The target was a DUF1450 domain-containing protein from Paenibacillaceae.

Target sequence: MANDIRICDKCRYIRVKTLLPKLKKLAPDADIRVGCKNYCGPCSRKAFIYVNGRYVTAQTEDEAVAKAKAFIKP

Starting binder sequence: SVNRLIDAIMRLAKQGKRDEVVRRARRFANDPNASEDDLWEVSMNLMEAMIPSESEQARIARKYGLDARIFLRGAIDFVAAQ

Computed backbone of the complex, before any changes:
Amino acid sequence: MANDIRICDKCRYIRVKTLLPKLKKLAPDADIRVGCKNYCGPCSRKAFIYVNGRYVTAQTEDEAVAKAKAFIKP
Amino acid sequence: SVNRLIDAIMRLAKQGKRDEVVRRARRFANDPNASEDDLWEVSMNLMEAMIPSESEQARIARKYGLDARIFLRGAIDFVAAQ
């Protein structure tokens, strides 16, 4: 089963252009979906990444990626 | 840390222990030392664990606005009412 990663292209605290390569490096086999979650509150205040049923959040894109690592399946 | 709380919430949710999820989440929501970052993270994961409908998740997010503690309490209240 491929890793299921989802990121929001409306989030102020991530940039899809820079985040996608970081996630591909972290999980080369992941199914990465880009789309709006409609979480207006969180989108305006923090980075967040959905990974395999879990949200990780952080103040920066790099912190969010670092937190997501714990939930990547081998 | 909130990772342990979130792990417990996910485990209890899979076991169908809704009342225990509510109790643990509410204790955290009432903790004056809980950071805004942690309140957001717990609330988003509570909703993933206990509210499978994306449309209901979005409705809760719209109703409780931009305050992290109010958002978490609103999610807990929804879960408790089910």
């Amino acid at each position: 089963m491929a890793n299921d990663i989802r990121i929001c292209d409306k989030c102020r605290y991530i940039r899809v252009k820079t985040l996608l390569p970081k996630l591909k490096k972290l999980a080369p086999d992941a199914d990465i979906r880009v789309g709006c979650k409609n979480y207006c509150g969180p989108c305006s205040r923090k980075a967040f990444i959905y990974v395999n049923g879990r949200y990780v959040t952080a103040q920066t894109e790099d912190e969010a990626v670092a937190k997501a690592k714990a939930f990547i399946k081998p | 840390s909130v990772n342990r709380l979130i792990d417990a919430i996910m485990r209890l949710a899979k076991q169908g222990k809704r009342d225990e999820v509510v109790r643990r989440a509410r204790r955290f929501a009432n903790d004056p030392n809980a950071s805004e970052d942690d309140l957001w993270e717990v609330s988003m994961n509570l909703m993933e664990a206990m509210i499978p409908s994306e449309s209901e998740q979005a409705r809760i997010a719209r109703k409780y606005g931009l305050d992290a503690r109010i958002f978490l309490r609103g999610a807990i209240d929804f879960v408790a009412a089910q």

All structures and outcomes described here were predicted computationally, and none was tested by experiment.

## Design 1: Q57K and R62N

With Q57K and R62N in helix 4 of the binder, the modelled interface improved. Gln57 had hydrogen-bonded to target Lys37, whereas Lys57 lay against target Tyr39, close to the like charge of Lys37. Arg62 had held no stable contact, but the shorter Asn62 hydrogen-bonded to the backbone of target Asn38 and Cys40. Contacts also shifted along helices 1 and 3, and neither mutation could be credited alone. Both were carried forward in the new parent sequence.

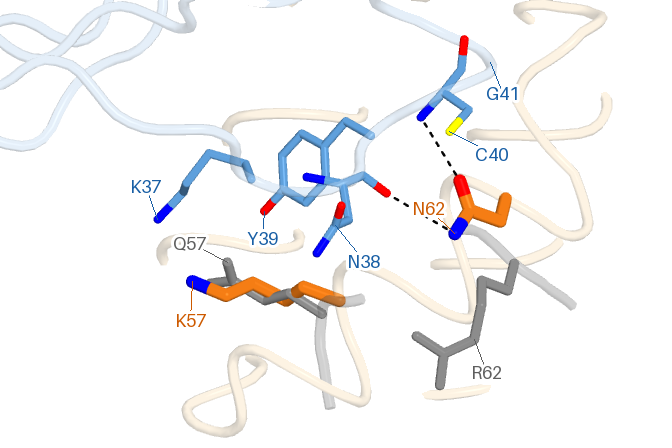
Q57K and R62N near target Lys37, Asn38, Tyr39 and Cys40, with old side chains in gray, new ones in orange and target residues in blue. Dashes in these pictures mark polar contacts in a single prediction; the discussion ignores those that don't recur across predictions.

## Design 2: W40Y

W40Y, in helix 3, produced a large predicted gain. Trp40 had rested against target Pro42, Arg45 and Lys46, and Tyr40 kept these partners while also reaching target Phe48. Nearby, binder Glu36 formed a salt bridge with target Arg45, and binder Asp37 settled against target Lys46 and Ala58. The smaller ring probably fitted this site better and let the helix sit more snugly. This design became the parent sequence.

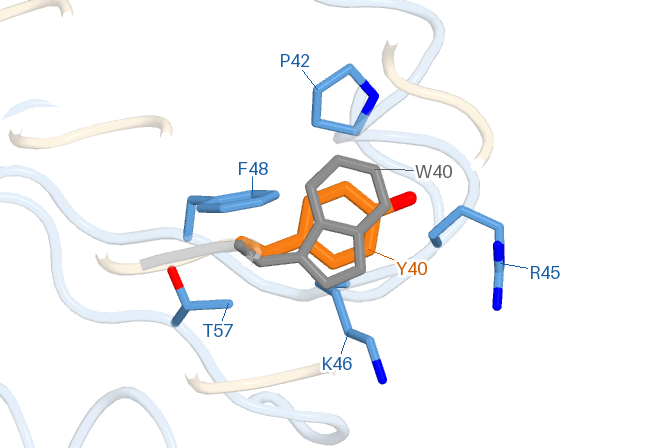
W40Y among target Pro42, Arg45, Lys46 and Phe48.

## Design 3: Y40F and K57Q

Predicted affinity fell when Y40F was combined with the reversion K57Q. Phe40 retained the tyrosine's contacts except the one with target Phe48. Gln57 lay against target Tyr39, as the lysine had, and added a hydrogen bond to it. The missing hydroxyl at binder position 40 may have mattered, although the reversion could also have contributed. Neither mutation was kept.

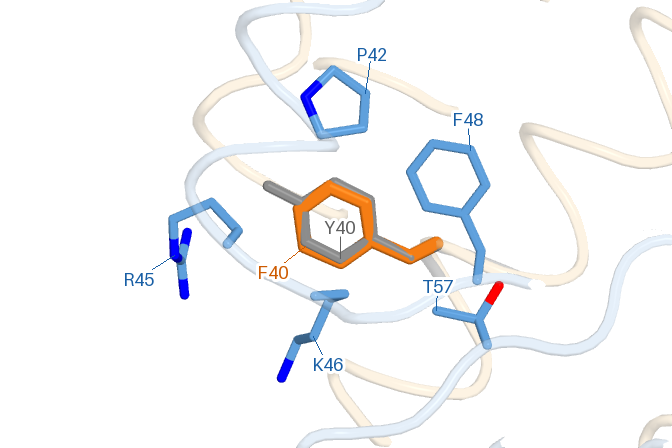
Y40F with target Pro42, Arg45, Lys46 and Phe48.

## Design 4: E41T and E48F

The helix 3 pair E41T and E48F was predicted to be deleterious and was dropped. Glu41 had contacted target Val56 and Thr57, bonded to the Thr57 backbone and paired with target Lys67. Thr41 made only a hydrogen bond to Thr57. Phe48 touched target Tyr50 and Tyr55, like Glu48, and also Gly53. A short, branched threonine may have covered the target strand poorly, but its effect could not be separated from the added bulk at position 48.

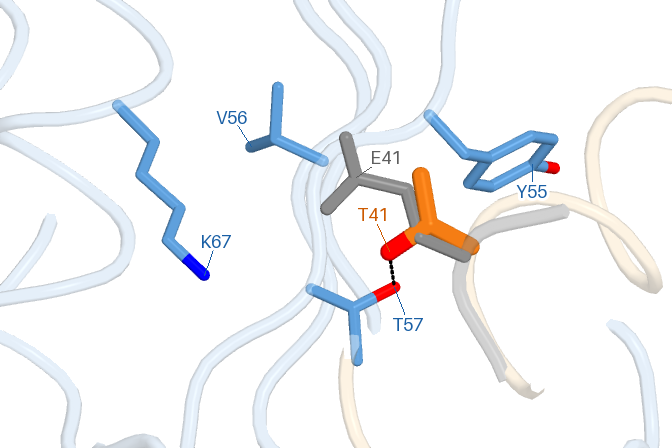
E41T beside target Val56, Thr57 and Lys67.

## Design 5: Y40N

The modelled interface deteriorated sharply with Y40N. The tyrosine's packing against target Pro42, Arg45, Lys46 and Phe48 gave way to a hydrogen bond from Asn40 to Arg45, and binder Asp37 lost contact with target Ala58. This site apparently needed a broad ring to cover the proline and the aliphatic stems of the basic residues, which a small amide could not do. Tyr40 stayed.

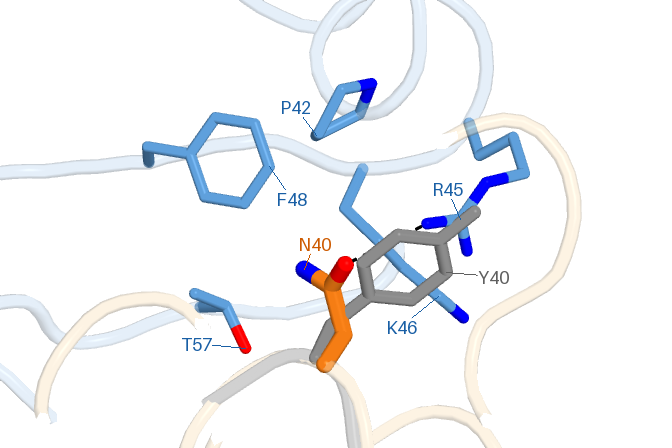
Y40N facing target Pro42, Arg45, Lys46 and Phe48.

## Design 6: D37E

D37E, early in helix 3, was predicted to be neutral. Asp37 had formed a salt bridge with target Lys46. The longer Glu37 paired with target Lys67 instead and reached Thr57, while both versions touched target Ala58 and lay near the like charge of Glu63. Trading one lysine partner for another seemed an even exchange, and the parent sequence was retained.

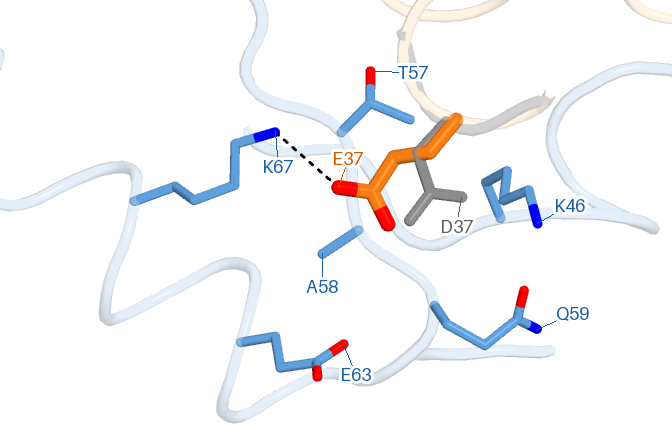
D37E with target Lys46, Thr57, Ala58, Glu63 and Lys67.

## Design 7: E48N and D67Y

Together, E48N and D67Y left predicted affinity about where it was. Asn48 gave up the glutamate's contact with target Tyr50, stayed against Tyr55 and hydrogen-bonded to the backbone of target Gly53, perhaps offsetting the lost packing. At binder loop position 67, aspartate and tyrosine alike only grazed target Arg45. The pair was not carried forward.

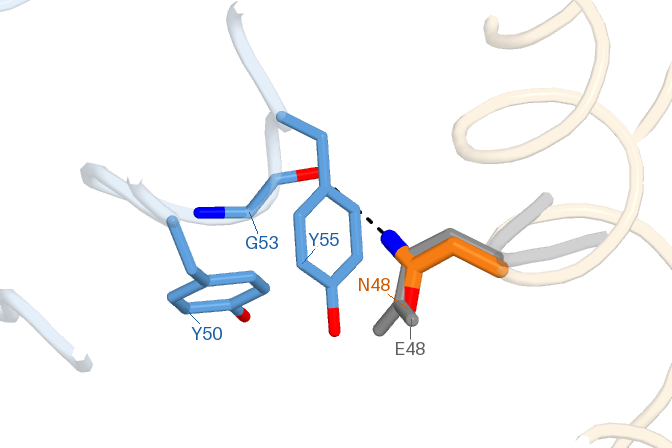
E48N next to target Tyr50, Gly53 and Tyr55.

## Design 8: N62A

N62A brought no appreciable predicted gain or loss and was not adopted. The hydrogen bonds from Asn62 to the backbone of target Asn38 and Cys40 disappeared, leaving Ala62 in faint contact with target Gly41. Those bonds may have been worth little, or alanine's preference for helices may have compensated. Either way, they looked like a doubtful explanation for the improvement in design 1.

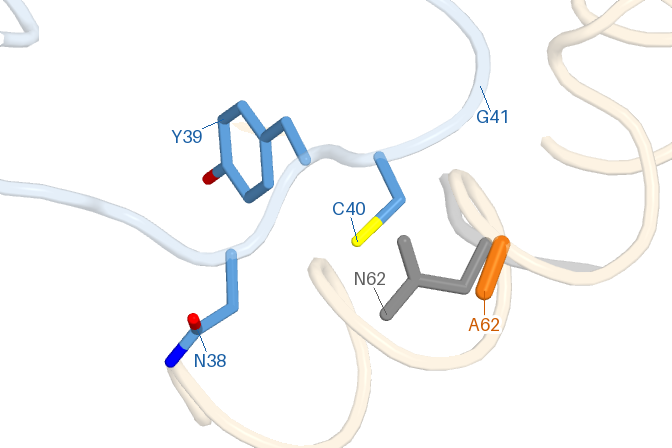
N62A opposite target Asn38, Cys40 and Gly41.

## Design 9: M10V and F71I

A large predicted loss followed M10V in helix 1 and F71I in helix 5. Met10 had only brushed target Gly53, and Val10 made no lasting contact. Phe71 had lain against target Pro42, which Ile71 scarcely reached. The backbone hydrogen bond from binder Leu66 to target Arg45 also vanished. Reduced cover of Pro42 was a plausible cause, though either branched replacement might have disturbed the binder's own packing. Both were discarded.

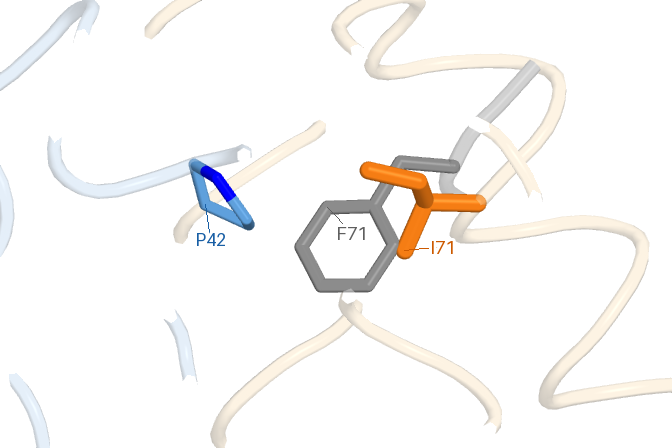
F71I beside target Pro42.

## Design 10: L66K

The loop mutation L66K left the modelled interface essentially unchanged. Like the leucine, Lys66 rested against target Gly41 and hydrogen-bonded through its backbone to target Arg45. That bond required no particular side chain, and lysine's long aliphatic stem could presumably stand in for leucine. The parent sequence kept Leu66.

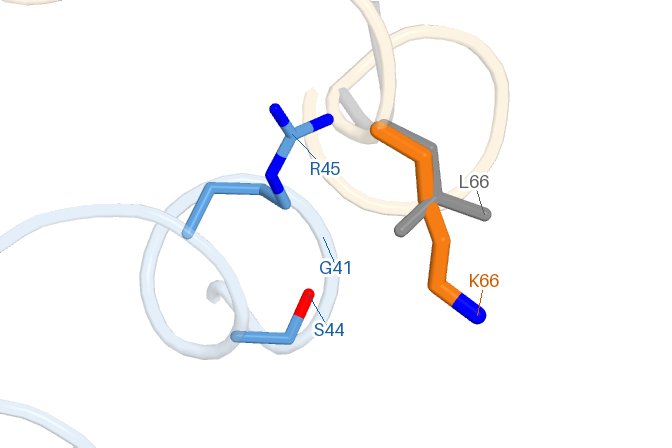
L66K near target Gly41, Ser44 and Arg45.

## Design 11: E36D

Predicted affinity held steady with E36D. From the start of helix 3, Glu36 had formed salt bridges with target Arg45 and Lys46, whereas the shorter Asp36 made only marginal contact with Lys46. These ion pairs seemed to contribute little, as is common where water competes for charged groups. The mutation was not kept.

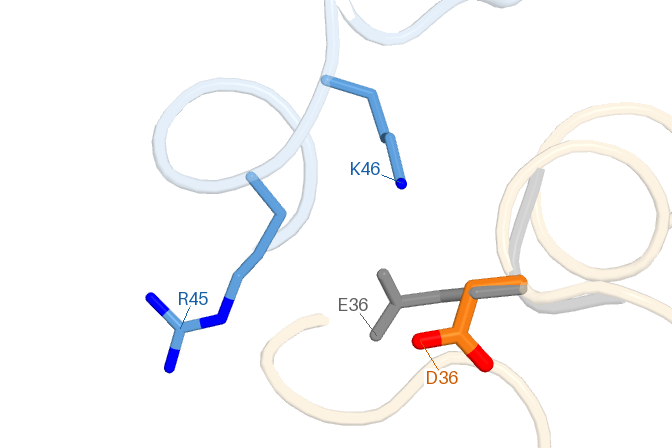
E36D alongside target Arg45 and Lys46.

## Design 12: E41N

E41N was predicted to be neutral and was set aside. Asn41 lost the glutamate's salt bridge to target Lys67 but still lay against target Val56 and Thr57, with a hydrogen bond to the latter. The charge therefore appeared dispensable. Packing along the strand, which threonine lacked in design 4, may have mattered more, although that design carried a second mutation.

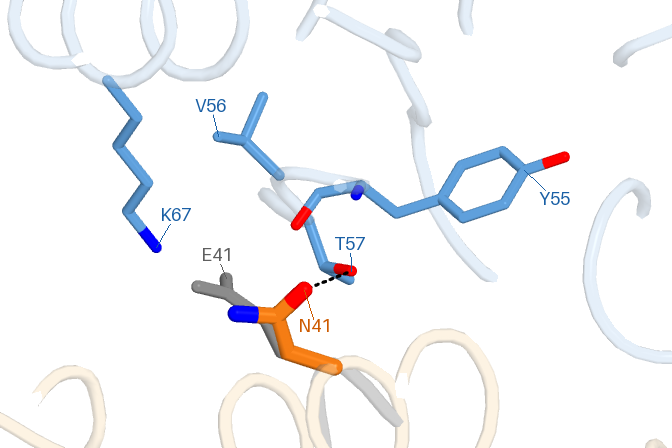
E41N with target Val56, Thr57 and Lys67.

## Design 13: D7P

Introducing D7P into helix 1 lowered predicted affinity. Asp7 had formed a salt bridge with target Arg54, which Pro7 hardly touched. Binder Asn3 also lost its hydrogen bonds to that arginine, and a new contact from binder Met10 did not make up the difference. Proline lacks a backbone amide hydrogen, so it probably distorted the helix as well as removing the charge. Asp7 was retained.

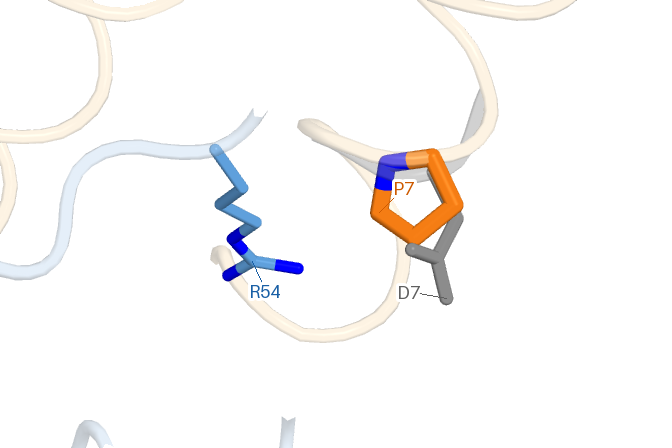
D7P facing target Arg54.

## Design 14: E36Y and E48M

With E36Y and E48M, the modelled interface deteriorated, and the parent sequence stood. Tyr36 lost the glutamate's salt bridges to target Arg45 and Lys46 and merely skimmed the lysine. Met48 kept contact with target Tyr50 and Tyr55 and added Gly53. Since E36D had shed the same bridges harmlessly, their loss alone was an unlikely cause. Removing two negative charges opposite a basic surface, or placing a hydrophobic residue at position 48 as in design 4, may have been responsible.

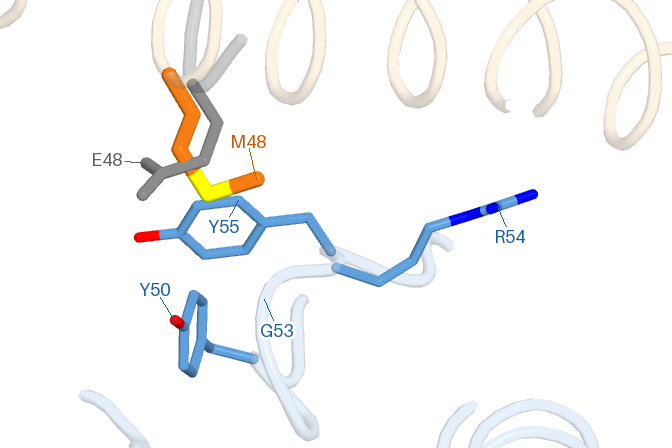
E48M near target Tyr50, Gly53 and Tyr55.

## Design 15: M10R

M10R made little difference to predicted affinity. Where Met10 had lightly touched target Gly53, Arg10 hydrogen-bonded to its backbone, but also brought a positive charge close to target Arg54. The bond and the repulsion may have cancelled out. The mutation was not taken forward.

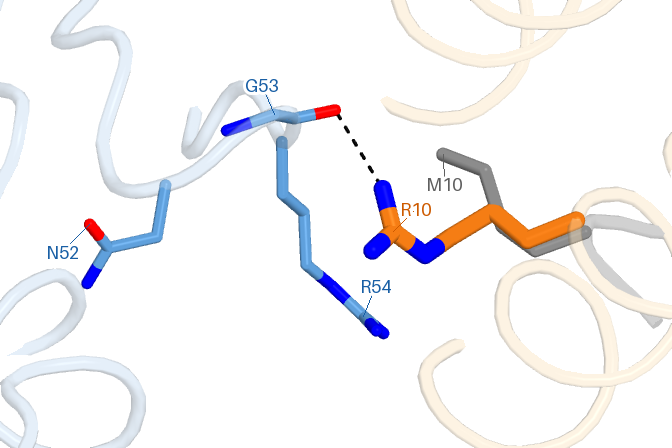
M10R beside target Asn52, Gly53 and Arg54.

## Design 16: Y40F and L66P

Pairing Y40F with L66P gave a predicted loss, and both were rejected. The contacts did not explain it: Phe40 still met target Pro42, Arg45, Lys46 and Phe48, and Pro66 preserved the leucine's interactions with target Gly41 and Arg45. Both designs containing Phe40 had fared worse, suggesting a role for the tyrosine hydroxyl. Neither isolated it, however, and here proline might have strained the loop.

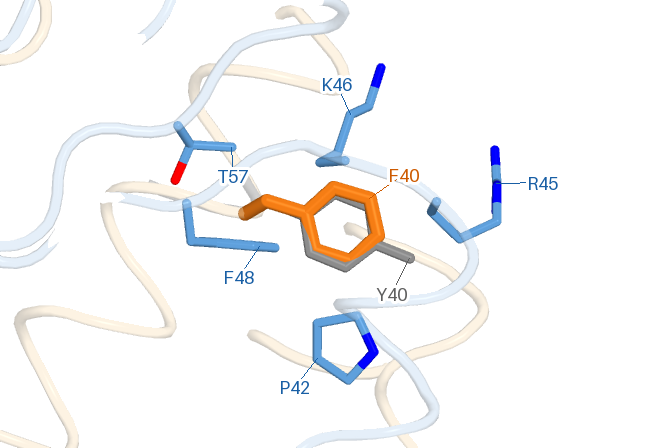
Y40F surrounded by target Pro42, Arg45, Lys46, Phe48 and Thr57.

## Design 17: D7S and E48D

The combination of D7S and E48D was predicted to be neutral. Ser7 replaced the salt bridge to target Arg54 with a hydrogen bond, and the shortened Asp48 stayed against target Tyr55 while losing Tyr50. A small polar partner seemed enough for Arg54, supporting the idea that proline had harmed the backbone in design 13. The parent sequence was left as it was.

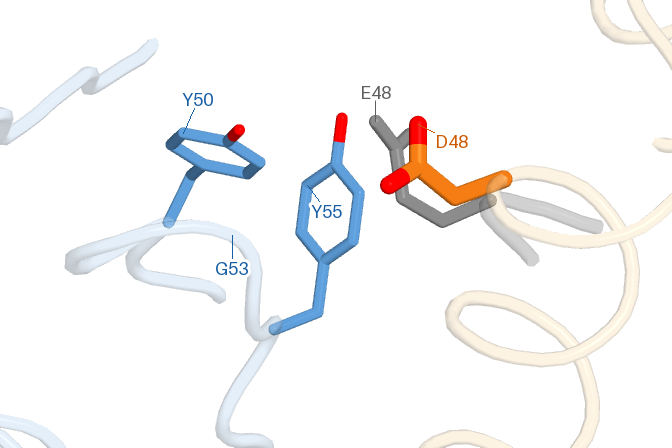
E48D with target Tyr50, Gly53 and Tyr55.

## Design 18: N45L

Predicted affinity fell steeply with N45L in helix 3. Asn45 had lain against target Tyr55 and hydrogen-bonded to its backbone. Leucine, similar in size but unable to make that bond, only grazed target Gly53. Target Arg54 also lost its salbridge with binder Asp7 and its backbone hydrogen bond with binder Asn3. The amide probably satisfied the edge of the target strand and helped hold helix 1 in register. Asn45 was kept.

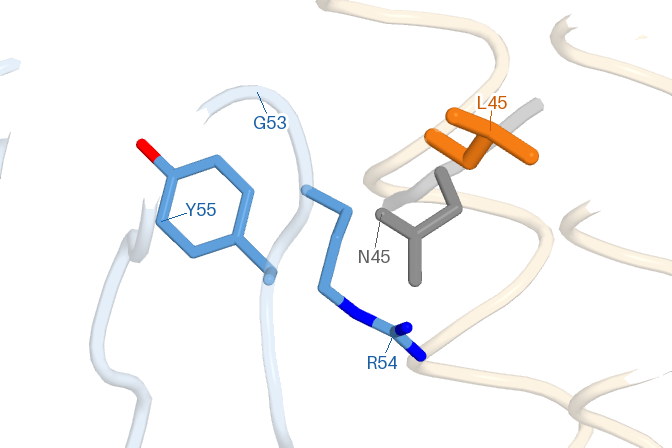
N45L opposite target Gly53, Arg54 and Tyr55.

## Design 19: N62L and G65F

N62L with the loop mutation G65F was predicted to be strongly deleterious. Leu62 lost the bonds to target Asn38 and Cys40 and found no stable partner. Phe65 pressed against target Gly41, Pro42 and Arg45, which the glycine had barely reached. Meanwhile, binder Glu48, Glu54 and Leu66 lost contacts with target Tyr50, Lys37 and Gly41, respectively. Given that N62A was tolerated, the new ring may have displaced the binder or restricted its loop, though a cost from leucine could not be excluded. Neither mutation was kept.

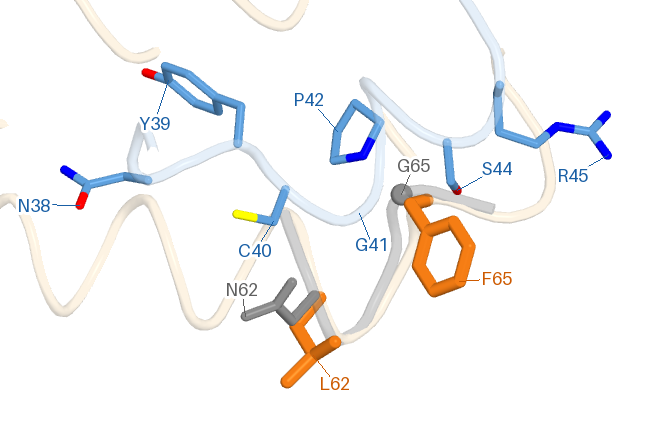
N62L and G65F near target Asn38, Cys40, Gly41, Pro42 and Arg45.

## The best design and what the target favored

Design 2, carrying W40Y, Q57K and R62N, ranked best, with a large predicted gain over the starting binder and a confidently modelled interface.

Final binder sequence: SVNRLIDAIMRLAKQGKRDEVVRRARRFANDPNASEDDLYEVSMNLMEAMIPSESEKARIANKYGLDARIFLRGAIDFVAAQ

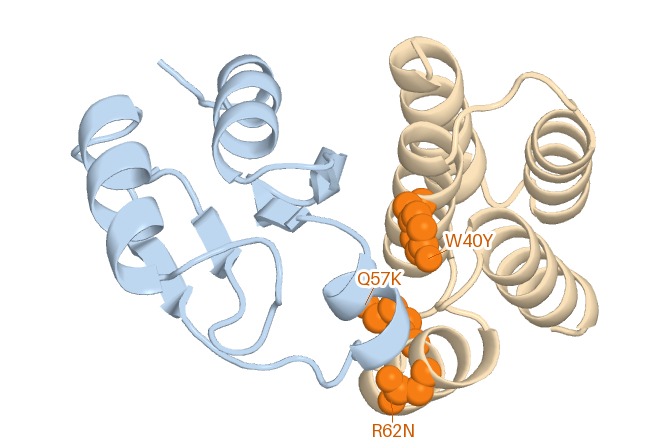
The final complex, with the target in pale blue, the binder in pale orange and the side chains changed by W40Y, Q57K and R62N as orange spheres.

The predictions favored a binder anchored by two positions in helix 3. Position 40 called for an aromatic ring against target Pro42, Arg45, Lys46 and Phe48, with tyrosine far ahead of tryptophan and asparagine, and possibly ahead of phenylalanine. Position 45 called for a polar side chain, here asparagine, bonded to the backbone of target Tyr55. Between them, binder Met44 covered target Tyr39, Phe48 and Tyr55, although it was never varied.

Around that core, the favored designs had glutamate or asparagine at position 41 along target Val56 and Thr57, a small polar residue at 7 for target Arg54, and a polar residue at 48. They also placed binder Lys57 against target Tyr39 and binder Phe71 against target Pro42, though the evidence for positions 48, 57 and 71 came only from paired mutations. Individual salt bridges from binder positions 36, 37 and 41 could be lost or exchanged at little predicted cost.

The predictions argued against removing the ring at position 40, putting leucine at 45 or introducing proline at 7. More tentatively, they disfavored bulk at binder Gly65, large hydrophobic residues at 48, and smaller branched residues at 10 and 71.